Q: What is the target?

A: It is a cupin domain-containing protein from Comamonadaceae, possibly just one domain of it. The site spans strands, neighboring loops and a helical patch.

Q: Here is the target sequence: METLPTFDEFRTQALARGADEVLERVWAPGTVLELHTHPFDADALVVQGEMWLGEDGRERRLLAGDTFQLPAGKPHTERYGAEGATYWVARRNV

And here is the starting binder, a nanobody: QVQLQESGGGLVQPGGSLRLSCAASGSILNINLMGWYRQDPGKGRELVALIRSNGKTQYAGSVKGRFTISRDNAKNTVYLEMSSLKPEDTAVYYCNAEKLIAPYQVAEFWGQGTQVTVSS

Here is the predicted structure of the unmutated complex.
């Protein structure tokens, strides 16, 4: 099993690749985010829990160790499992 | 908890102008990112314009040169000046704020929306 980085390791690597900010997002059980966009590129690593990311009319399940990328302006949905989820995200302003 | 209230929407003819306002219930000095998003029926909310606490702005390509975002810290208000309005600008416009609540954590706040309709 691949060992997850620490937040500091994730942040250091993301900043070295040009991220403008790096955040931890903690999402409550059962949270649903309807279709929306963000003004930045997002590169995220799920570190705890379970979520579903919806893009292009399809959903995919993400667990600890899984990553996702969303370019600025990409429409997407998010829904969070019965125990919520935490991901770390590197954002790059465009 | 920050509450946001939009105003200034309405019906306008193509080529017209509107000014949207987003008033915050508290100081915006500690809010590092505020902006405007819009939503067409059946679609998600998309960026229109944003302004950071350092004054840096960003615009969607479709509105560059026509819209201007600004903030008035004394009034805890963010404005969107819209000119040369087109029918495709018709949408509900939402104010959004993102507040840094810890070194790496943010809280996000949305207004209830104001309708802009551009039609003959």
């Amino acid at each position: 099993m691949e060992t997850l980085p620490t937040f500091d390791e994730f942040r250091t690597q993301a900043l070295a690749r040009g991220a403008d900010e790096v955040l931890e997002r903690v999402w409550a059980p059962g949270t649903v985010l309807e279709l929306h966009t963000h003004p930045f590129d997002a590169d995220a690593l799920v570190v705890q829990g379970e979520m579903w990311l919806g893009e292009d009319g399809r959903e995919r399940r993400l667990l600890a160790g899984d990553t996702f990328q969303l370019p600025a302006g990409k429409p997407h949905t998010e829904r969070y499992g019965a125990e919520g989820a935490t991901y770390w995200v590197a954002r790059r302003n465009v | 908890q920050v509450q946001l209230q939009e105003s200034g929407g309405g019906l306008v003819q193509p080529g017209g102008s509107l000014r949207l306002s987003c008033a915050a219930s508290g100081s915006i000095l500690n809010i590092n990112l505020m902006g405007w998003y819009r939503q067409d029926p059946g679609k998600g909310r998309e960026l229109v314009a944003l302004i950071r606490s350092n004054g840096k702005t960003q615009y969607a390509g479709s509105v560059k040169g026509r819209f201007t975002i600004s903030r008035d810290n004394a009034k805890n208000t963010v404005y969107l000046e819209m000119s040369s309005l087109k029918p495709e600008d018709t949408a509900v416009y939402y104010c959004n704020a993102e507040k840094l609540i810890a070194p790496y954590q943010v809280a996000e706040f949305w207004g209830q929306g104001t309708q802009v309709t551009v039609s003959s």

How should I read the comparisons?

A: Every structure is predicted, and every binding outcome is inferred from those structures, not measured. Each variant is compared with the template, the best design so far. Numbering is sequential along each chain, not by an antibody scheme.

Q: In the nanobody's CDR3, Glu98 forms a salt bridge with target Arg91 and lies near target Glu21. Tyr104 rests against target Phe7 and Arg11, with a backbone hydrogen bond to target Glu24. What happens to binding in the E98K/Y104F variant?

A: It likely drops sharply, and no reliable pose emerges. Lysine may repel target Arg91, but its effect can't be separated from losing the tyrosine hydroxyl.

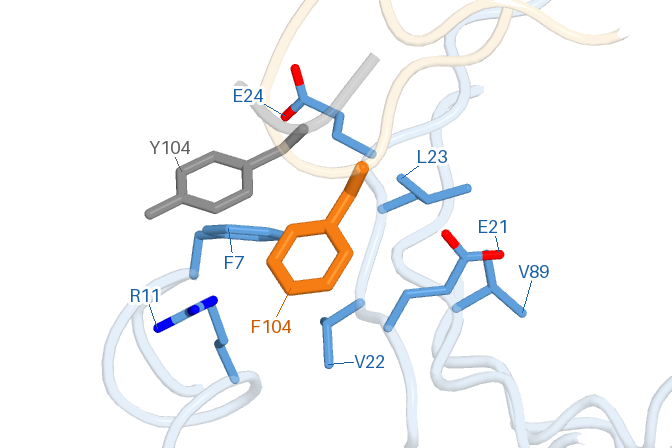
Y104F is overlaid on the template's pose near target Phe7, Arg11 and Glu24, with the old side chain gray, the new one orange and target residues blue. The close-ups each come from a single predicted structure, whose polar contacts are dashed; the discussion ignores those that don't recur across predictions.

Q: Arg52 in CDR2 has no consistent contact, while Val106 in CDR3 sits against target Leu23 and Arg25. What's R52Y/V106I likely to do to binding?

A: Likely diminish it, so the template stays. The pose is uncertain, and either the aromatic ring or the larger isoleucine might fit poorly.

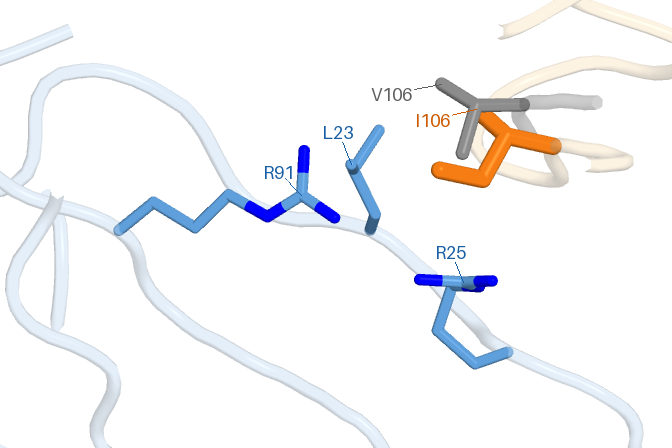
V106I is shown with target Leu23, Arg25 and Arg91.

Q: Leu50 in CDR2 contacts target Pro39, and Gln105 in CDR3 grazes target Glu24. Describe the predicted binding consequence of L50V/Q105R.

A: Improvement. Val50 keeps the proline contact, Arg105 forms a salt bridge with target Glu24, and framework Leu47 gains a backbone hydrogen bond to target Thr37. The charge pair is a plausible reason, though neither mutation is isolated. This becomes the template.

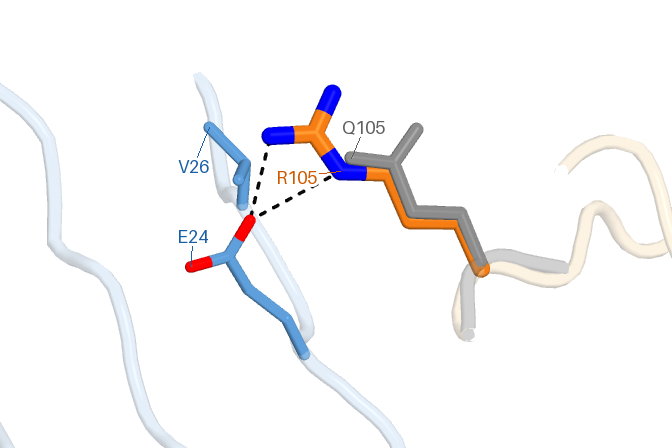
Q105R is shown with target Glu24 and Val26.

Q: Y104N/R105L replaces both the ring against target Phe7 and Arg11 and the arginine paired with target Glu24. What happens to binding?

A: It likely falls steeply, with no dependable pose. Leucine cannot keep the salt bridge, and asparagine offers less packing surface, so both may contribute.

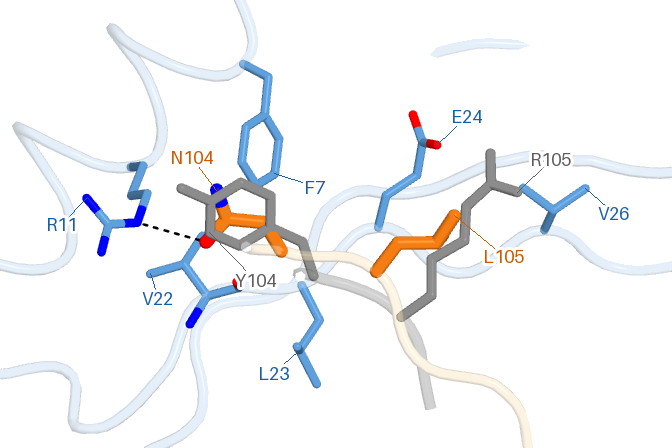
Y104N/R105L is shown with target Phe7, Arg11, Glu24 and Val26.

Q: What's Y104D/R105K, at those same contacts, likely to do to binding?

A: Likely diminish it greatly, leaving the pose unresolved. Lysine preserves the positive charge, but aspartate may pack poorly and repel target Glu24.

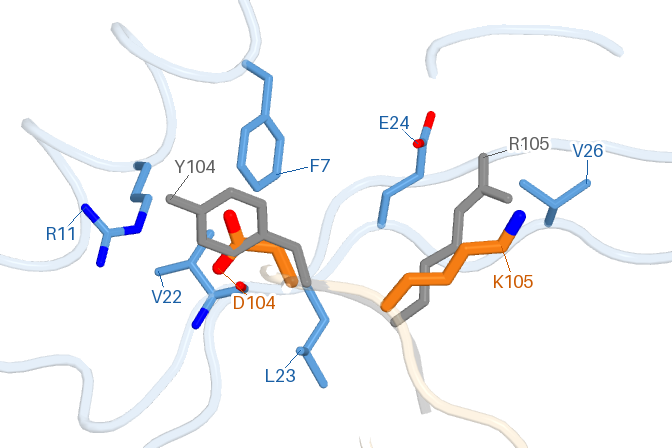
Y104D/R105K is shown with target Phe7, Arg11, Glu24 and Val26.

Q: Y104L changes only the residue lying against target Phe7 and Arg11. What is the predicted consequence?

A: Decline, and a large one. No convincing complex forms, which suggests that this template relies on something tyrosine supplies.

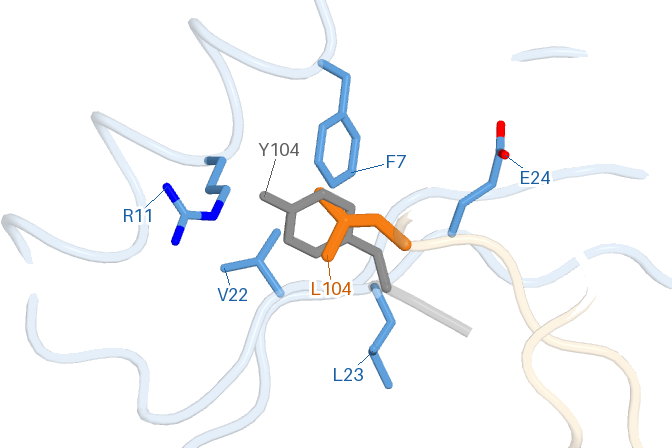
Y104L is shown with target Phe7, Arg11 and Glu24.

Q: What happens to binding when Y104Q replaces that same tyrosine?

A: It likely goes far down, again without a reliable pose. A flexible, polar amide is probably a poor partner for target Phe7. The template keeps Tyr104.

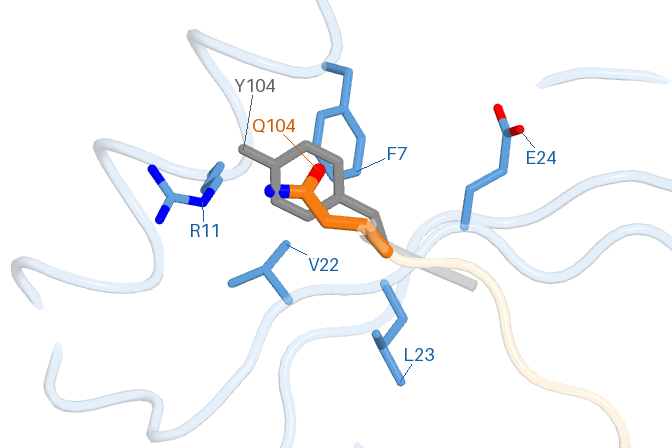
Y104Q is shown with target Phe7, Arg11 and Glu24.

Q: Ala107 in CDR3 makes no regular contact with the target. What's A107Q likely to do to binding?

A: Likely enhance it, and Gln107 is carried forward. It has no regular contact either, so the effect may be indirect. Nanobody Glu98 gains a salt bridge with target Arg25, and Gln58 in CDR2 hydrogen-bonds to the backbone of target Asn93. Against that, nanobody Arg52 approaches the like-charged target Arg91, and Leu47 loses its bond to target Thr37.

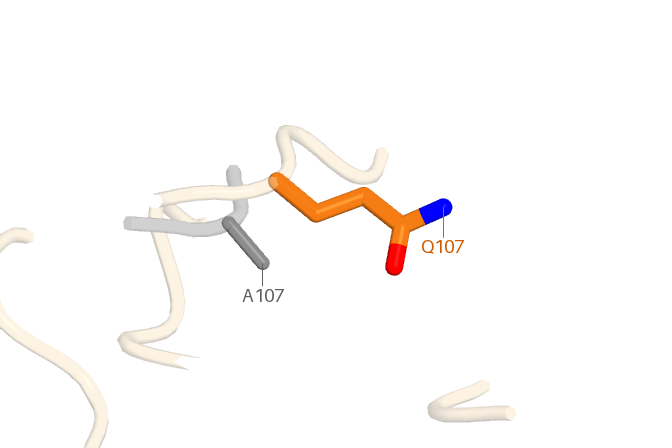
A107Q is shown with no target residue close enough to draw.

Q: Leu33 in CDR1 just brushes target Phe40. Describe the predicted consequence of L33F.

A: Decline. Phe33 does pack against target Phe40, and nanobody Leu47 regains its bond. However, nanobody Arg52 loses a salt bridge with target Glu21 while also leaving target Arg91, and Gln58 loses its bond to target Asn93. The bigger ring may improve local packing at its neighbors' expense.

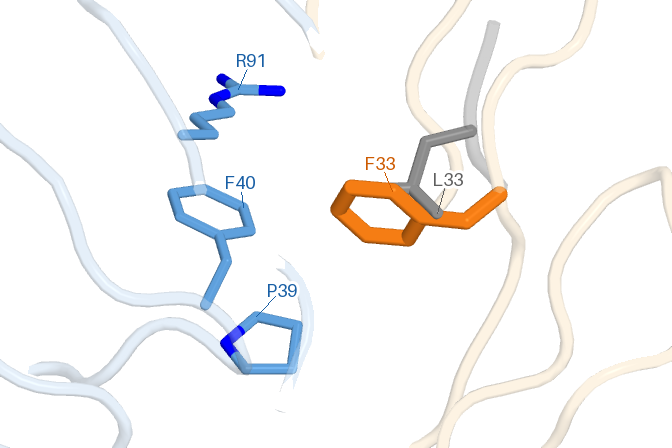
L33F is shown with target Pro39, Phe40 and Arg91.

Q: Lys56 in CDR2 touches target Val94 and hydrogen-bonds to its backbone, while Glu98 pairs with target Arg25 and Arg91. What happens to binding in K56I/E98P?

A: It likely drops a long way, and the pose is uncertain. Neither new side chain can make those polar contacts, and proline might also distort CDR3.

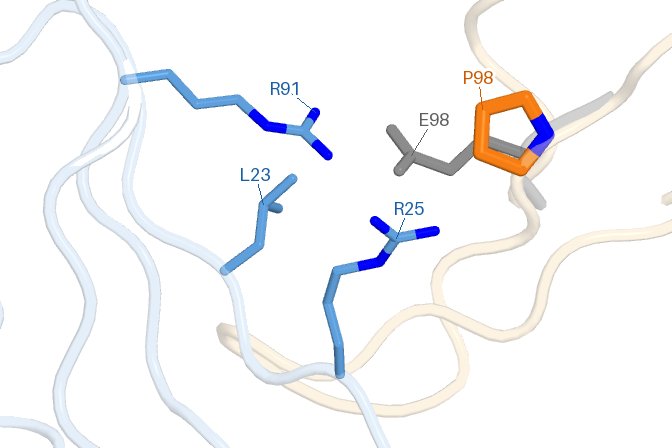
E98P is overlaid on the template's pose near target Leu23, Arg25 and Arg91.

Q: L33F/E98W alters the light contact with target Phe40 and the same two salt bridges. What's it likely to do to binding?

A: Likely diminish it severely, with no trustworthy pose. L33F alone costs less, so putting a bulky, neutral ring beside the target's arginines probably adds to the damage.

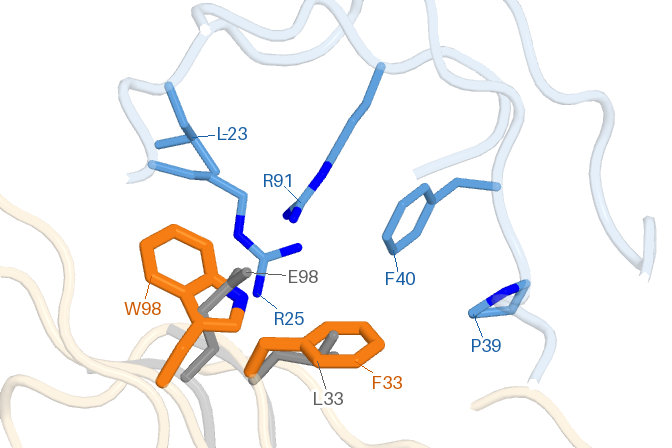
L33F/E98W is overlaid on the template's pose near target Arg25, Phe40 and Arg91.

Q: Nanobody Arg52 now pairs with target Glu21, touches target Val94 and sits near target Arg91. Tyr104 still meets the helical patch. What verdict describes the prediction for R52Q/Y104W?

A: Decline, by a wide margin. With no settled pose, the lost salt bridge and the larger ring are both possible causes. The template is unchanged.

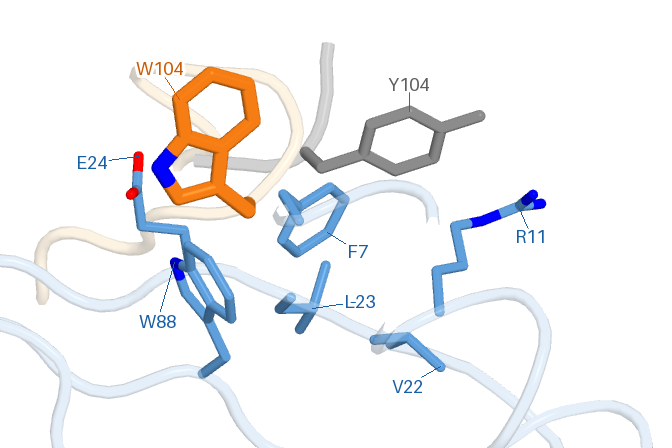
Y104W is overlaid on the template's pose near target Phe7, Arg11 and Trp88.

Q: Nanobody Val50 now only skims target Pro39, and Lys99 in CDR3 has no consistent partner. What happens to binding in V50L/K99V?

A: It likely goes up, making this the template. The restored Leu50 packs against target Pro39, while Val99 still has no partner. Nanobody Asn32 gains a hydrogen bond to target Glu21, and target Val26 gains a backbone bond with nanobody Val106 and packing with nanobody Gln107. Gln58 loses its bond to target Asn93. Fuller packing, a better-seated CDR3 or both could explain the gain.

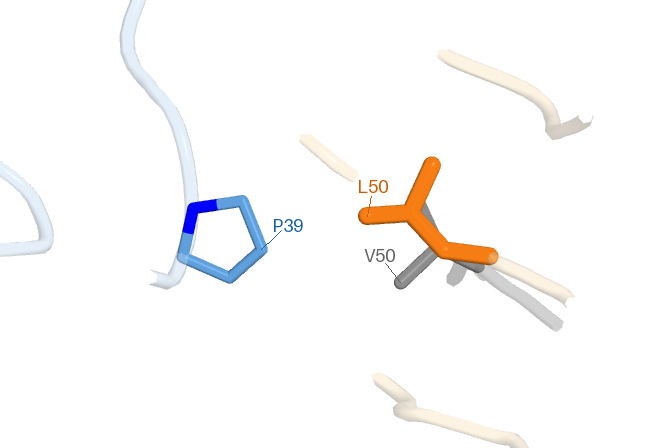
V50L is shown with target Pro39.

Q: Nanobody Gln58 rests on target Pro39. Tyr104 keeps its packing and backbone bond, and now also hydrogen-bonds to target Arg11. What's Q58K/Y104L likely to do to binding?

A: Likely enhance it, and both mutations join the template. Lys58 contacts target Pro39 and hydrogen-bonds to the backbones of target Pro39 and Asn93. Leu104 packs against target Phe7 and Arg11 and keeps the backbone bond to target Glu24, while nanobody Leu33 settles against target Phe40. Y104L alone fares badly on an earlier template, so Lys58 or the intervening mutations probably make leucine acceptable.

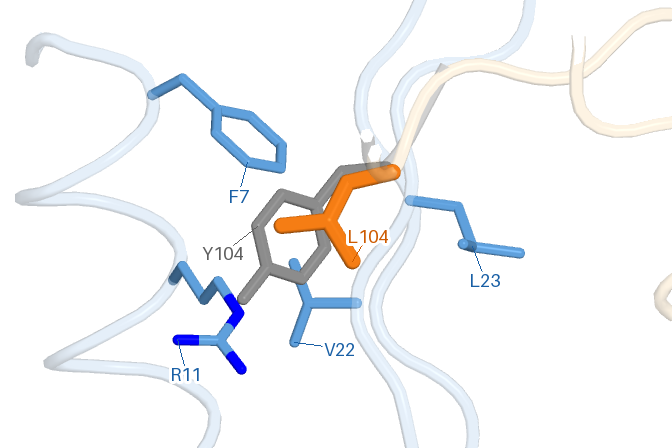
Y104L is shown with target Phe7, Arg11, Val22 and Leu23.

Q: Nanobody Glu98 still bridges target Arg25 and Arg91, and Gln107 lies against target Val26. Describe the predicted consequence of E98Y/Q107L.

A: Decline. It is a steep one, with no reliable pose. Losing the salt bridges is a likely cause, though Leu107 may contribute.

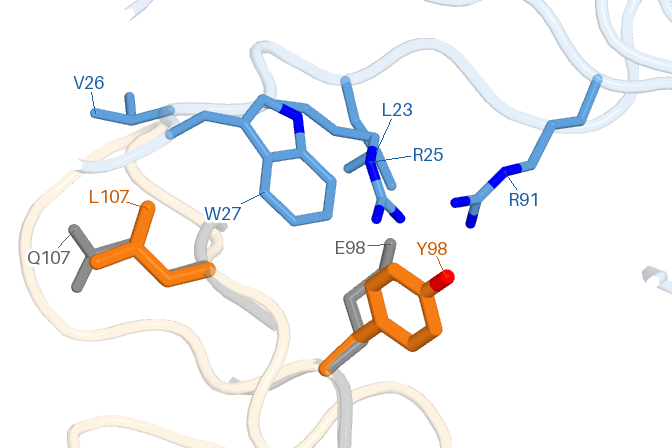
E98Y/Q107L is overlaid on the template's pose near target Arg25, Val26 and Arg91.

Q: Nanobody Arg52 pairs with target Glu21 and contacts target Val94, close to the positive target Arg91. What happens to binding in R52E?

A: It likely goes down. Glu52 only grazes target Val94, and nanobody Leu33 loses its packing with target Phe40. Pairing with target Glu21 seems to be worth more than relieving the repulsion between the arginines.

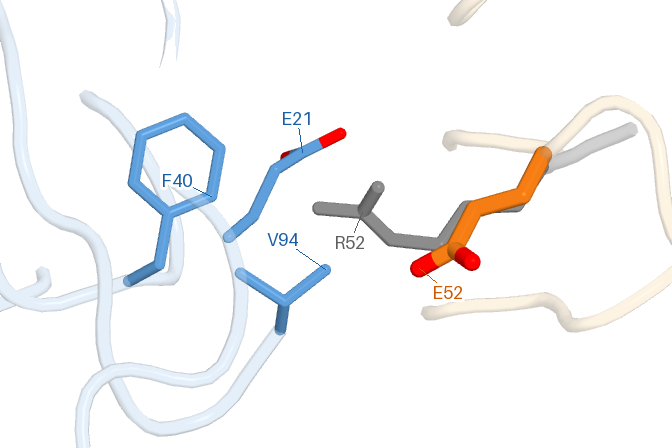
R52E is shown with target Glu21, Phe40 and Val94.

Q: Which design comes out best overall?

A: The one carrying Q58K/K99V/Y104L/Q105R/A107Q, with position 50 back to leucine. It is predicted to bind far better than the start, with a confidently modelled interface.

Its sequence is: QVQLQESGGGLVQPGGSLRLSCAASGSILNINLMGWYRQDPGKGRELVALIRSNGKTKYAGSVKGRFTISRDNAKNTVYLEMSSLKPEDTAVYYCNAEVLIAPLRVQEFWGQGTQVTVSS

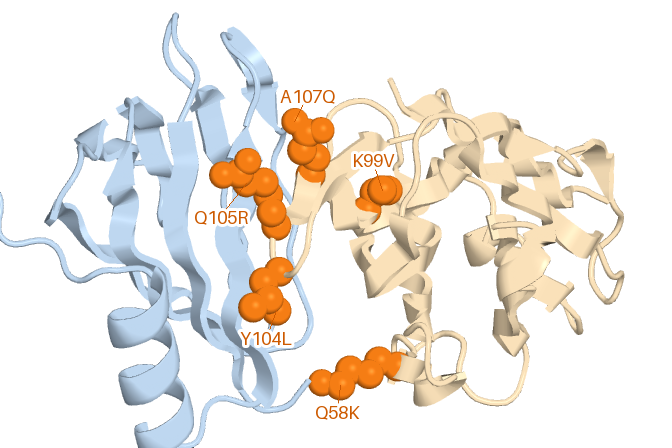
The final complex shows the target in pale blue and the binder in pale orange, with side chains that differ from the start as orange spheres.

Q: What does this target want from a binder?

A: The predictions favor a CDR3 that pairs its backbone with the target strand at Glu24 and Val26, supported by matching charges. Nanobody Glu98 meets target Arg25 and Arg91, Glu108 also meets target Arg25, and Arg105 meets target Glu24. In CDR2, they favor Arg52 beside target Glu21, and lysines at 56 and 58 reaching the target's backbone.

They also favor moderately sized hydrophobic side chains: Leu47 and Leu50 on target Pro39, Leu33 on target Phe40, and Val106 on target Leu23. Position 104 covers target Phe7 and Arg11 with tyrosine or, in the final setting, leucine.

They disfavor phenylalanine at 33, glutamate at 52, smaller polar residues at 104 and replacing Glu98, although Glu98 is only ever changed alongside another residue.